# An antibody Fv against fluorescence recovery protein

Let us begin with an arginine. It sat near the end of a helix in our target, the fluorescence recovery protein from Pseudomonadota, and both chains of the starting antibody Fv met around it. Nothing you will hear rests on a binding measurement: every structure and every effect was a prediction.

The target sequence: MHDLKWSAAEKKLAHHVFEAALTTELAEIMADFKARAAAITQPQEIWPLQEYLARKQREIDRKYDYRYSQLLFVFGQLIREERVQEAQLAGLSEEKLGYIRRSASL

The starting Fv: VH: EVQLVESGGGLVQPGGSLRLSCAASGFALIAYSIHWVRKAPGKGLEWVARINTFRGIIRYADSVKGRFTISADTSKNTAYLQMNSLRAEDTAVYYCSRSIRPDVRVPAYWGQGTLVTVSS VL: DIQMTQSPSSLSASVGDRVTITCRASQDIRKWLAWYQEKPGKAPKLLIYSADTLQSGVPSRFSGSRSGTDFTLTISSLQPEDFATYYCQQGKDKILTFGQGTKVEIK

Backbone model:
Amino acid sequence: MHDLKWSAAEKKLAHHVFEAALTTELAEIMADFKARAAAITQPQEIWPLQEYLARKQREIDRKYDYRYSQLLFVFGQLIREERVQEAQLAGLSEEKLGYIRRSASL
Amino acid sequence: EVQLVESGGGLVQPGGSLRLSCAASGFALIAYSIHWVRKAPGKGLEWVARINTFRGIIRYADSVKGRFTISADTSKNTAYLQMNSLRAEDTAVYYCSRSIRPDVRVPAYWGQGTLVTVSS
Amino acid sequence: DIQMTQSPSSLSASVGDRVTITCRASQDIRKWLAWYQEKPGKAPKLLIYSADTLQSGVPSRFSGSRSGTDFTLTISSLQPEDFATYYCQQGKDKILTFGQGTKVEIK
Repeated sequence: MHDLKWSAAEKKLAHHVFEAALTTELAEIMADFKARAAAITQPQEIWPLQEYLARKQREIDRKYDYRYSQLLFVFGQLIREERVQEAQLAGLSEEKLGYIRRSASL
Repeated sequence: EVQLVESGGGLVQPGGSLRLSCAASGFALIAYSIHWVRKAPGKGLEWVARINTFRGIIRYADSVKGRFTISADTSKNTAYLQMNSLRAEDTAVYYCSRSIRPDVRVPAYWGQGTLVTVSS
Repeated sequence: DIQMTQSPSSLSASVGDRVTITCRASQDIRKWLAWYQEKPGKAPKLLIYSADTLQSGVPSRFSGSRSGTDFTLTISSLQPEDFATYYCQQGKDKILTFGQGTKVEIK
């Protein structure tokens, strides 16, 4: 995977799909945080919410790794999670799509 | 703190319709995949359907395609299962379940279920 | 559809026994298998996902393993609260399937 070439069109597509997935997941986390915050009734329950946000930040930072050596694995994970559909990546080469499909199966 | 409460089960005649509800609390339903899973008398667990409304993903088991419709109302934090053209073999306890975050295909947190009986 | 075949369908065991339950997939499902515990009148409980990852709050006496398309749930020392029915579930496909269940009864 480190040897695969990315055209300018492929880079633009990958960036667009990656950023859209990230934006959507952050919106989901924000909605989930609001629901969790609305459900607490005691002051000490705010500390578990802080821990929740810290955990989500680490998960996002680890998952959304925009290095070209990692992008095929990132898209595989996002397809497995159903955050990205393969059709959104149709502008990538068939070789890259093949690696992404195999990664999504891992 | 995570809670899922199913309702809407009951007795219905074959060919009839019923709508199940899954009220969620302690999390935003739209941020997760919600599943319906059923257990018929004397049988094992059977997956029925799943939804993630934010991503626009819906999946059904072949046994219910065209008869059942899963949906969600984000303003009420509630998922639904509309069951039409009901058959005797649809008799079961119906559970709703929330996935684990990393894997939409793992029902992890479950309600206590609601009984649907399809009988003349 | 991917079929999941559990064995045995039932077993009798004593408190303290090592119990193993097997689930075979009809095709390669990689690591995408989960295990559930079900007790009468109660909702299923997730024990293990991704073949061998223990769900939070599940006792360490439960473990999972994979060899090809064969998956094993092991209870290293059976406790009174472990008498239940156990299901495997594949999550490789867009649709999910469960095994038929294995009932663990007191001897």

I will mark heavy-chain residues H: and light-chain residues L:, numbered sequentially along each chain rather than by an antibody scheme. Residues without a prefix belong to the target.

Our arginine was R80, surrounded by H:D103, H:R105, L:W32 and L:G91. Just beyond it came E81, E82 and R83, while a helix carrying E28, D32 and R36 faced the heavy chain. Each mutant was built on, and compared with, the best design so far, which I will call the parent.

## CDR-H3 and its neighbours

We started with H:P102K, at a proline that only grazed E81. Predicted affinity increased, and this mutant became the parent. The lysine found no lasting partner, although H:R55 gained a hydrogen bond to the E81 backbone. Removing the rigid proline may have let the loop settle differently.

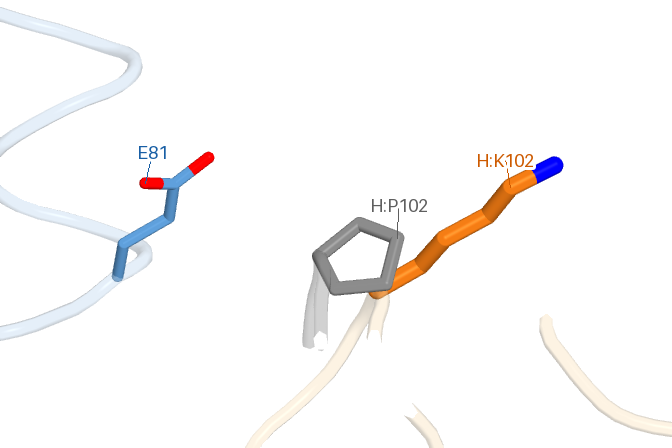
H:P102K beside E81, with the old side chain in gray, the new one in orange and the target's residues in blue. Only one of the repeated predictions is pictured each time, with dashes for its possible hydrogen bonds; the description keeps to bonds found in a majority of the models.

Next came H:D103R with L:G91P. The aspartate had formed a salt bridge with R80, and the glycine backbone a hydrogen bond to the same residue. The result was a large predicted loss, and the complex could no longer be modelled with confidence. Reversing the charge and constraining the backbone could each have disturbed the hold on R80.

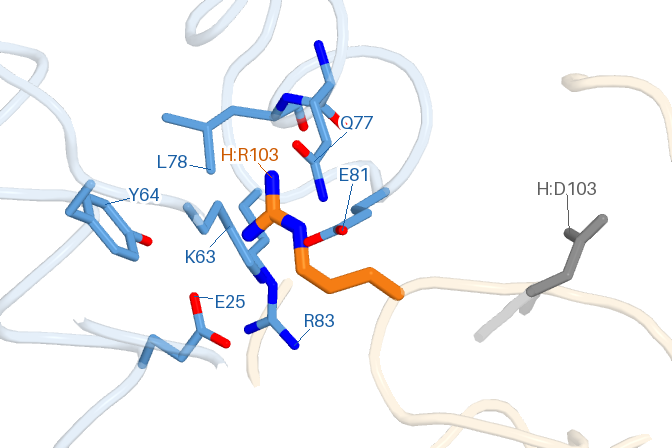
H:D103R laid onto the parent's pose, with E25, K63, Y64, Q77, L78, E81 and R83.

H:Y32F was then paired with H:D103K. The tyrosine had rested against D32 and hydrogen-bonded to D32 and R36; the aspartate had bridged to R80. This was a much poorer predicted binder. Phenylalanine still lay against D32 but had no hydroxyl to bond with, and lysine made no stable contact. Either loss could have been responsible.

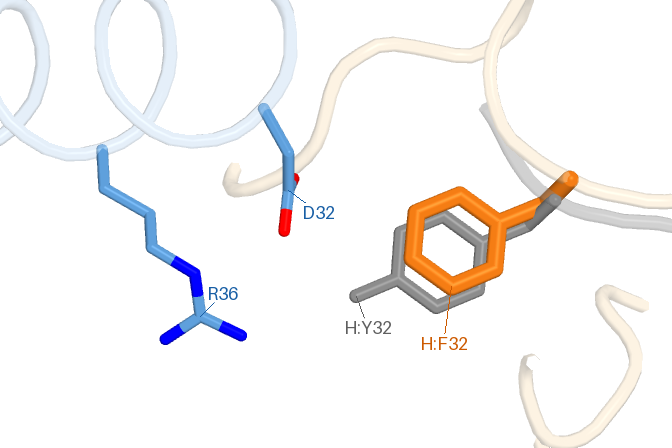
H:Y32F with D32 and R36.

## CDR-H2 and the edges of the site

In H:F54M, the change replaced a ring lying against A27, E28 and A31. The modelled interaction got stronger, so methionine was carried forward. It touched A27 and E28 but no longer A31. A flexible side chain perhaps fitted this helix surface more comfortably, though the contacts alone did not explain the gain.

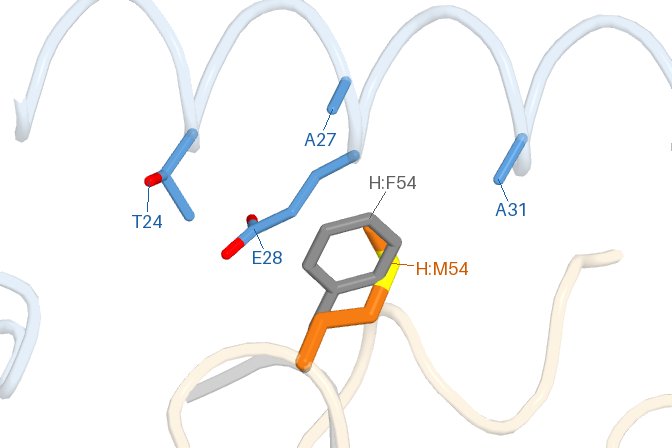
H:F54M with T24, A27, E28 and A31.

Its neighbour was changed in H:R55Q. This arginine had a salt bridge to E28 and a hydrogen bond to the E81 backbone, and it leaned on R83 despite their shared charge. The change was predicted to be deleterious. Glutamine lay against E82 and R83 without either polar link. Those links were apparently worth more than relief from the repulsion.

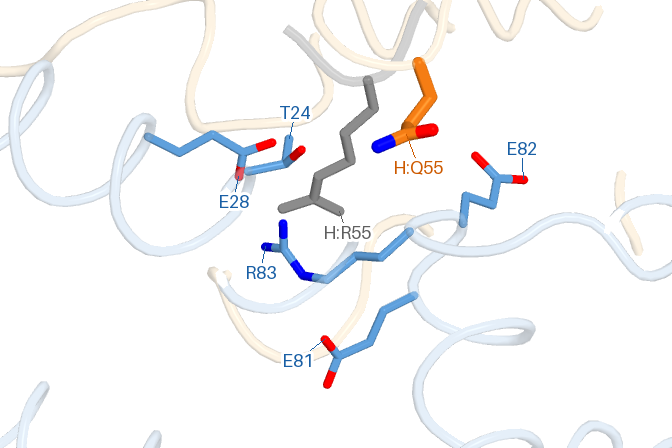
H:R55Q with T24, E28, E81, E82 and R83.

The following mutant combined H:A28Y and H:D103Q. The alanine had nestled against A31 and D32, its backbone hydrogen-bonded to D32, and the aspartate had paired with R80. Predicted affinity decreased sharply. Tyrosine reached A31, K34 and A35 but lost D32, glutamine had no steady partner, and H:Y32 lost its bond to R36. With both regions disturbed, the cost could not be assigned to one change.

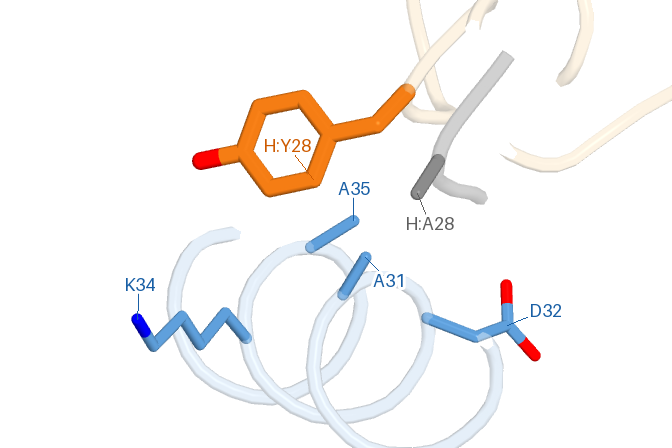
H:A28Y with A31, D32, K34 and A35.

On the light chain, L:R30Q altered an arginine that just brushed S105. The modelled interaction became far weaker. Yet glutamine sat more closely against S105, and L:W32 gained contact with L106. H:R55 did lose its packing against E28, but the contacts offered no convincing explanation for so large a drop.

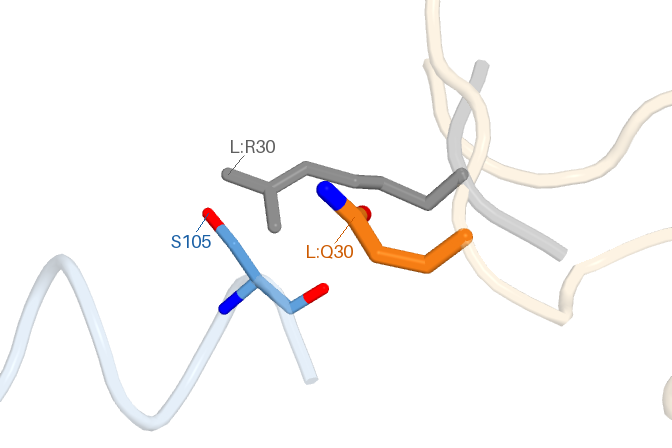
L:R30Q with S105.

## The heavy chain's charged and helical contacts

H:I57V and H:R101D arrived together. The isoleucine had rested on E82. The arginine, in this parent, bridged to E59 but lay close to the target's positive R55 and K56. This mutant was a better predicted binder and became the parent, with both changes. Valine kept the E82 contact, while aspartate formed salt bridges with R55 and K56. Turning repulsion into attraction was the likelier cause, although neither change was tested alone.

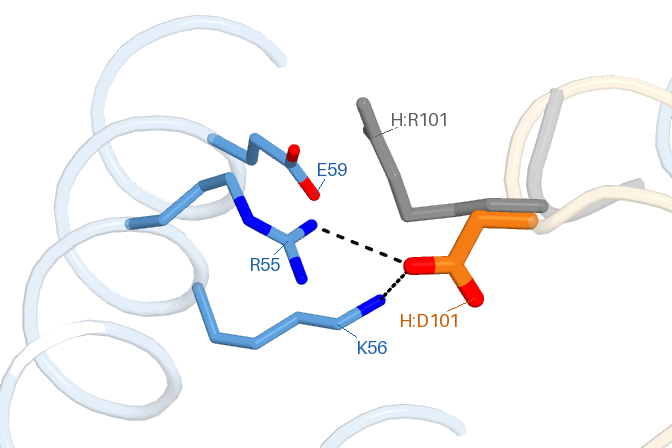
H:R101D with the target's R55, K56 and E59.

With H:A28K we returned to the alanine tucked against A31 and D32. The outcome was a predicted loss. Lysine preserved those contacts and the backbone hydrogen bond, and also reached A35. It formed no salt bridge with D32, so it may have added bulk and charge for little return.

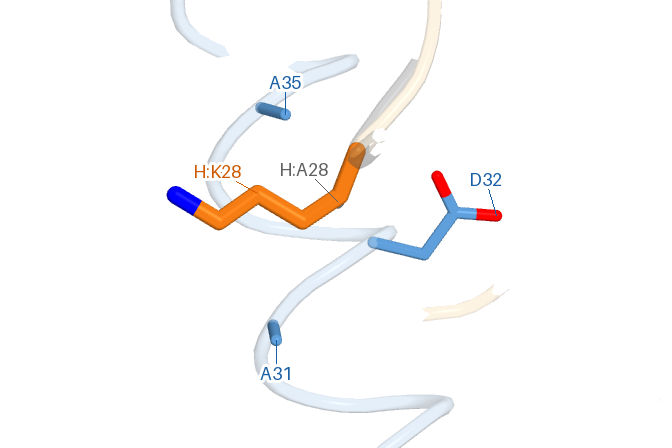
H:A28K with A31, D32 and A35.

H:V104R replaced a valine in glancing contact with E81 and E82. Would a positive charge suit those glutamates? Predicted affinity decreased. The arginine engaged neither steadily, even as H:R59 gained a salt bridge to E82. With H:R50 and H:R105 already paired to E82, the area may have held enough positive charge.

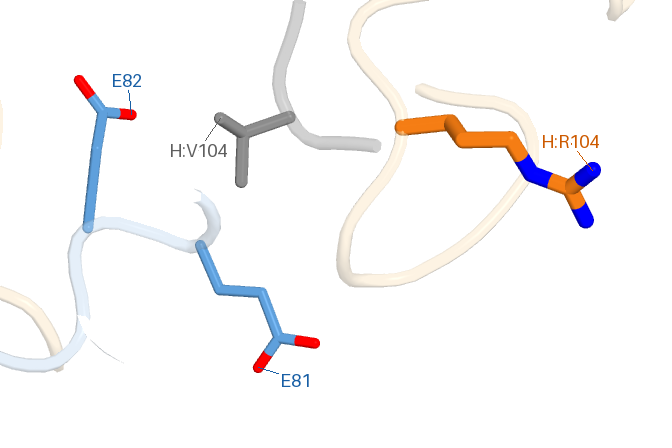
H:V104R with E81 and E82.

Then came H:R55K with H:V57S, changing the arginine that linked E28 to the E81 backbone and the valine resting on E82. The pair was predicted to be strongly deleterious. Lysine kept the E28 salt bridge and serine hydrogen-bonded to E82, but the bond to E81 disappeared, as it had with glutamine. That bond may have needed arginine's reach, though losing the valine could also have contributed.

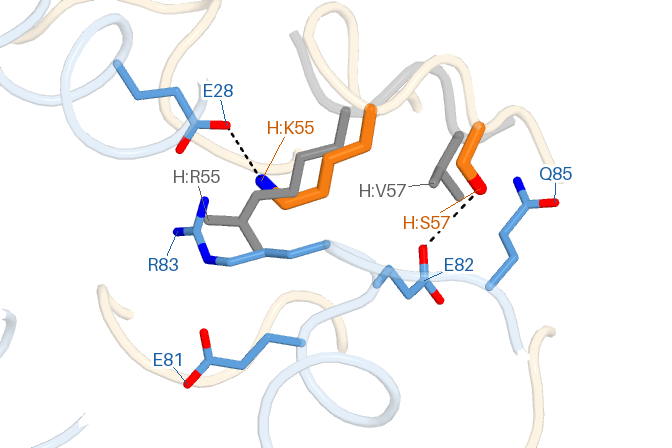
H:R55K and H:V57S with E28, E81, E82, R83 and Q85.

H:A28I put a branched hydrophobic residue in place of the alanine beside A31 and D32. It gave a poorer predicted binder. The packing partners and backbone hydrogen bond were unchanged, so the contacts did not reveal why. Taken with lysine and tyrosine, it suggested that a small side chain sat best against this helix.

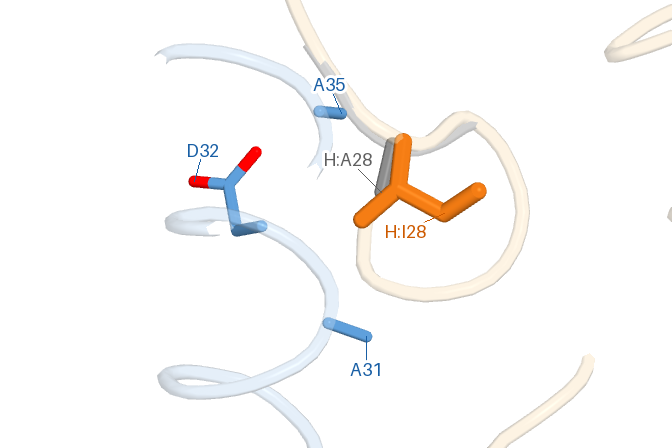
H:A28I with A31, D32 and A35.

## Around the target's C-terminus and E82

At L:R30I, the outgoing arginine was by now resting against S105. The change was predicted to be neutral, and the parent stayed. Isoleucine only skimmed S105 and L106, which suggested that neither close contact nor positive charge was required here.

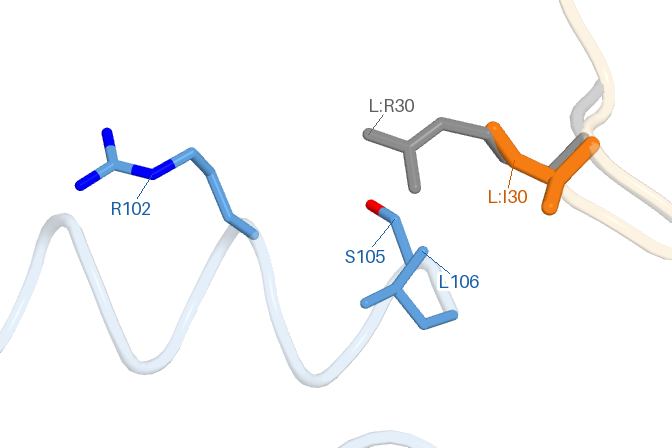
L:R30I with R102, S105 and L106.

H:A31Y and H:V104H each enlarged a lightly engaged residue, the alanine near E28 and D32 and the valine near E81 and E82. A large predicted loss followed. Tyrosine pressed against E28 and the target's A31, while histidine hardly met E82. The Fv shifted, and H:A28 lost its packing and backbone hydrogen bond. The added bulk, at either position, may have pushed it out of place.

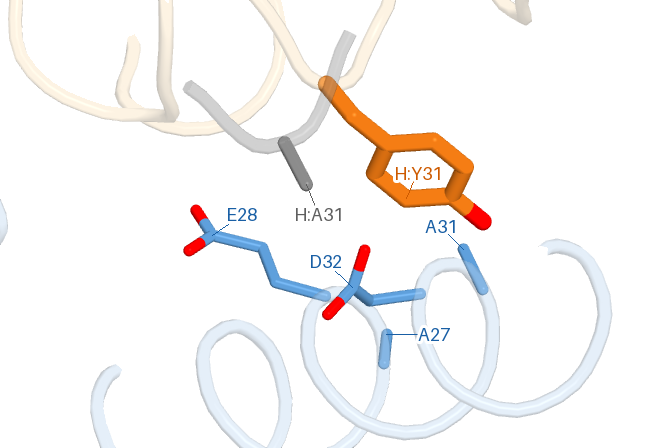
H:A31Y with the target's A27, E28, A31 and D32.

Another mutant joined H:R105L to L:K92R. The arginine had lain along R80, hydrogen-bonded to its backbone and bridged to E82; the lysine only grazed R80 and S105. Predicted affinity fell steeply. Leucine scarcely reached E82, and the new arginine had no stable partner. The Fv moved, and H:D101 lost its salt bridges. I would suspect the loss of H:R105, but this pair could not establish it.

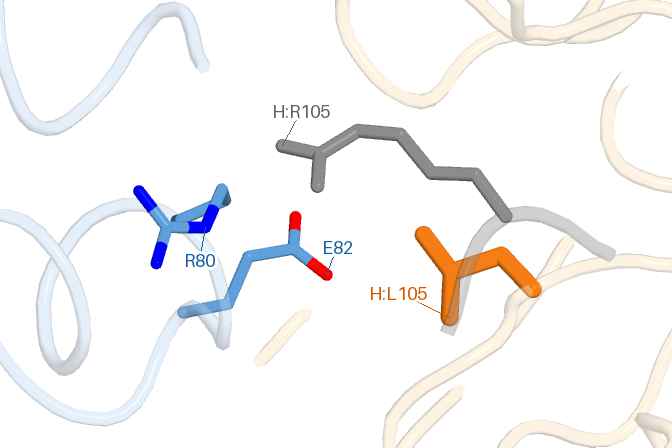
H:R105L with R80 and E82.

L:K92S changed that same lysine, at the fringe of R80 and S105, on its own. The modelled interaction was about as strong as before, so the change was not kept. Serine made only faint contact with R80, and the long side chain seemed to have contributed little.

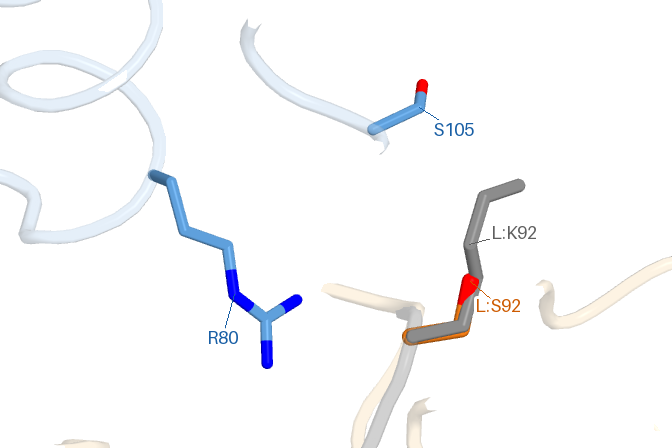
L:K92S with R80 and S105.

L:R30Y placed a ring where arginine lay against S105. Predicted affinity was essentially unchanged, and the parent remained. Tyrosine just brushed S105, while L:K92 moved into contact with it. This apparent tolerance made the glutamine result harder still to explain.

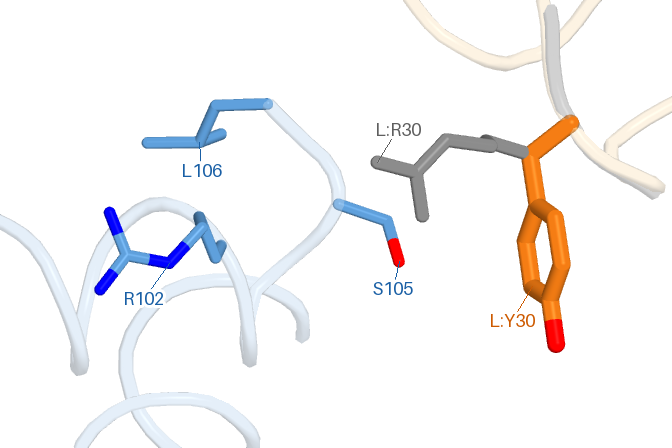
L:R30Y with R102, S105 and L106.

H:V57A with H:D103N shortened the valine on E82 and neutralized the aspartate paired with R80. The modelled interaction got weaker. Alanine and asparagine each kept only a slight touch on those partners. Asparagine has nearly the shape of aspartate, so the missing charge was a plausible cause, but so was the reduced packing at E82.

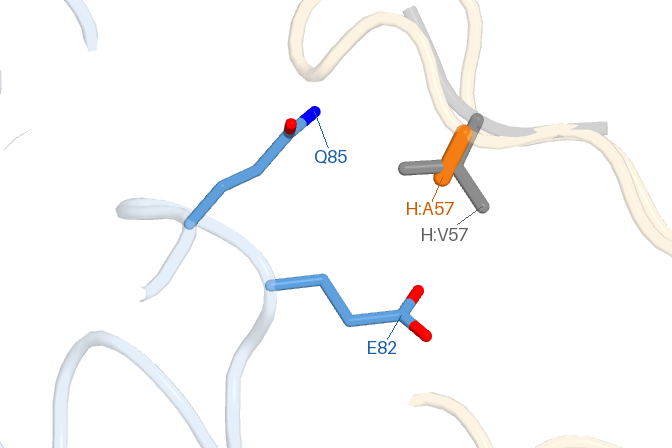
H:V57A with E82 and Q85.

## What this target wants

The best design carried H:F54M, H:I57V, H:R101D and H:P102K, with the light chain unchanged. It was a far better predicted binder than the start, and its interface was modelled with confidence.

Its sequence: VH: EVQLVESGGGLVQPGGSLRLSCAASGFALIAYSIHWVRKAPGKGLEWVARINTMRGVIRYADSVKGRFTISADTSKNTAYLQMNSLRAEDTAVYYCSRSIDKDVRVPAYWGQGTLVTVSS VL: DIQMTQSPSSLSASVGDRVTITCRASQDIRKWLAWYQEKPGKAPKLLIYSADTLQSGVPSRFSGSRSGTDFTLTISSLQPEDFATYYCQQGKDKILTFGQGTKVEIK

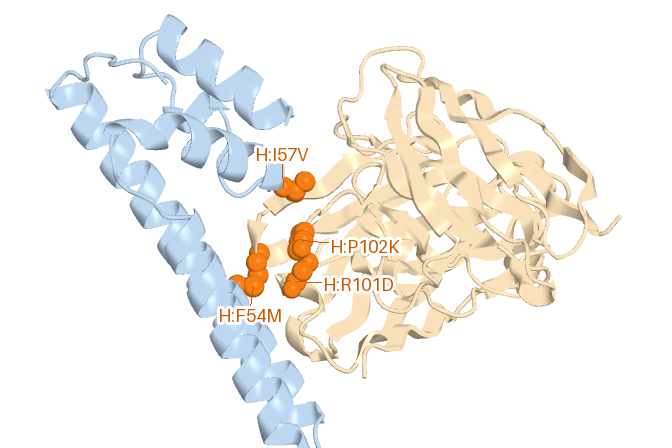
The whole final complex, with the target in pale blue, the binder in pale orange and the side chains that differ from the start as orange spheres.

So what did the predictions favor? Around R80, they favored the acidic H:D103, the backbone hydrogen bond from L:G91, the ring of L:W32, and H:R105, which joined H:R50 in pairing with E82. Every mutant lacking H:D103 was a predicted loss, though each carried another change.

Elsewhere, they favored an acid at H:101 facing the target's R55 and K56, and arginine at H:55 linking E28 to the E81 backbone. Along the helix, they preferred a small H:A28, the hydroxyl-bearing H:Y32 and a flexible H:M54. Valine served at H:57, and lysine was preferred to proline at H:102.

L:92 tolerated serine, and L:30 tolerated isoleucine and tyrosine, though not glutamine. The things to avoid, by these predictions, were extra bulk at H:28, probably also at H:31 and H:104, and any change that gave up the polar links to R80, E81 and E82.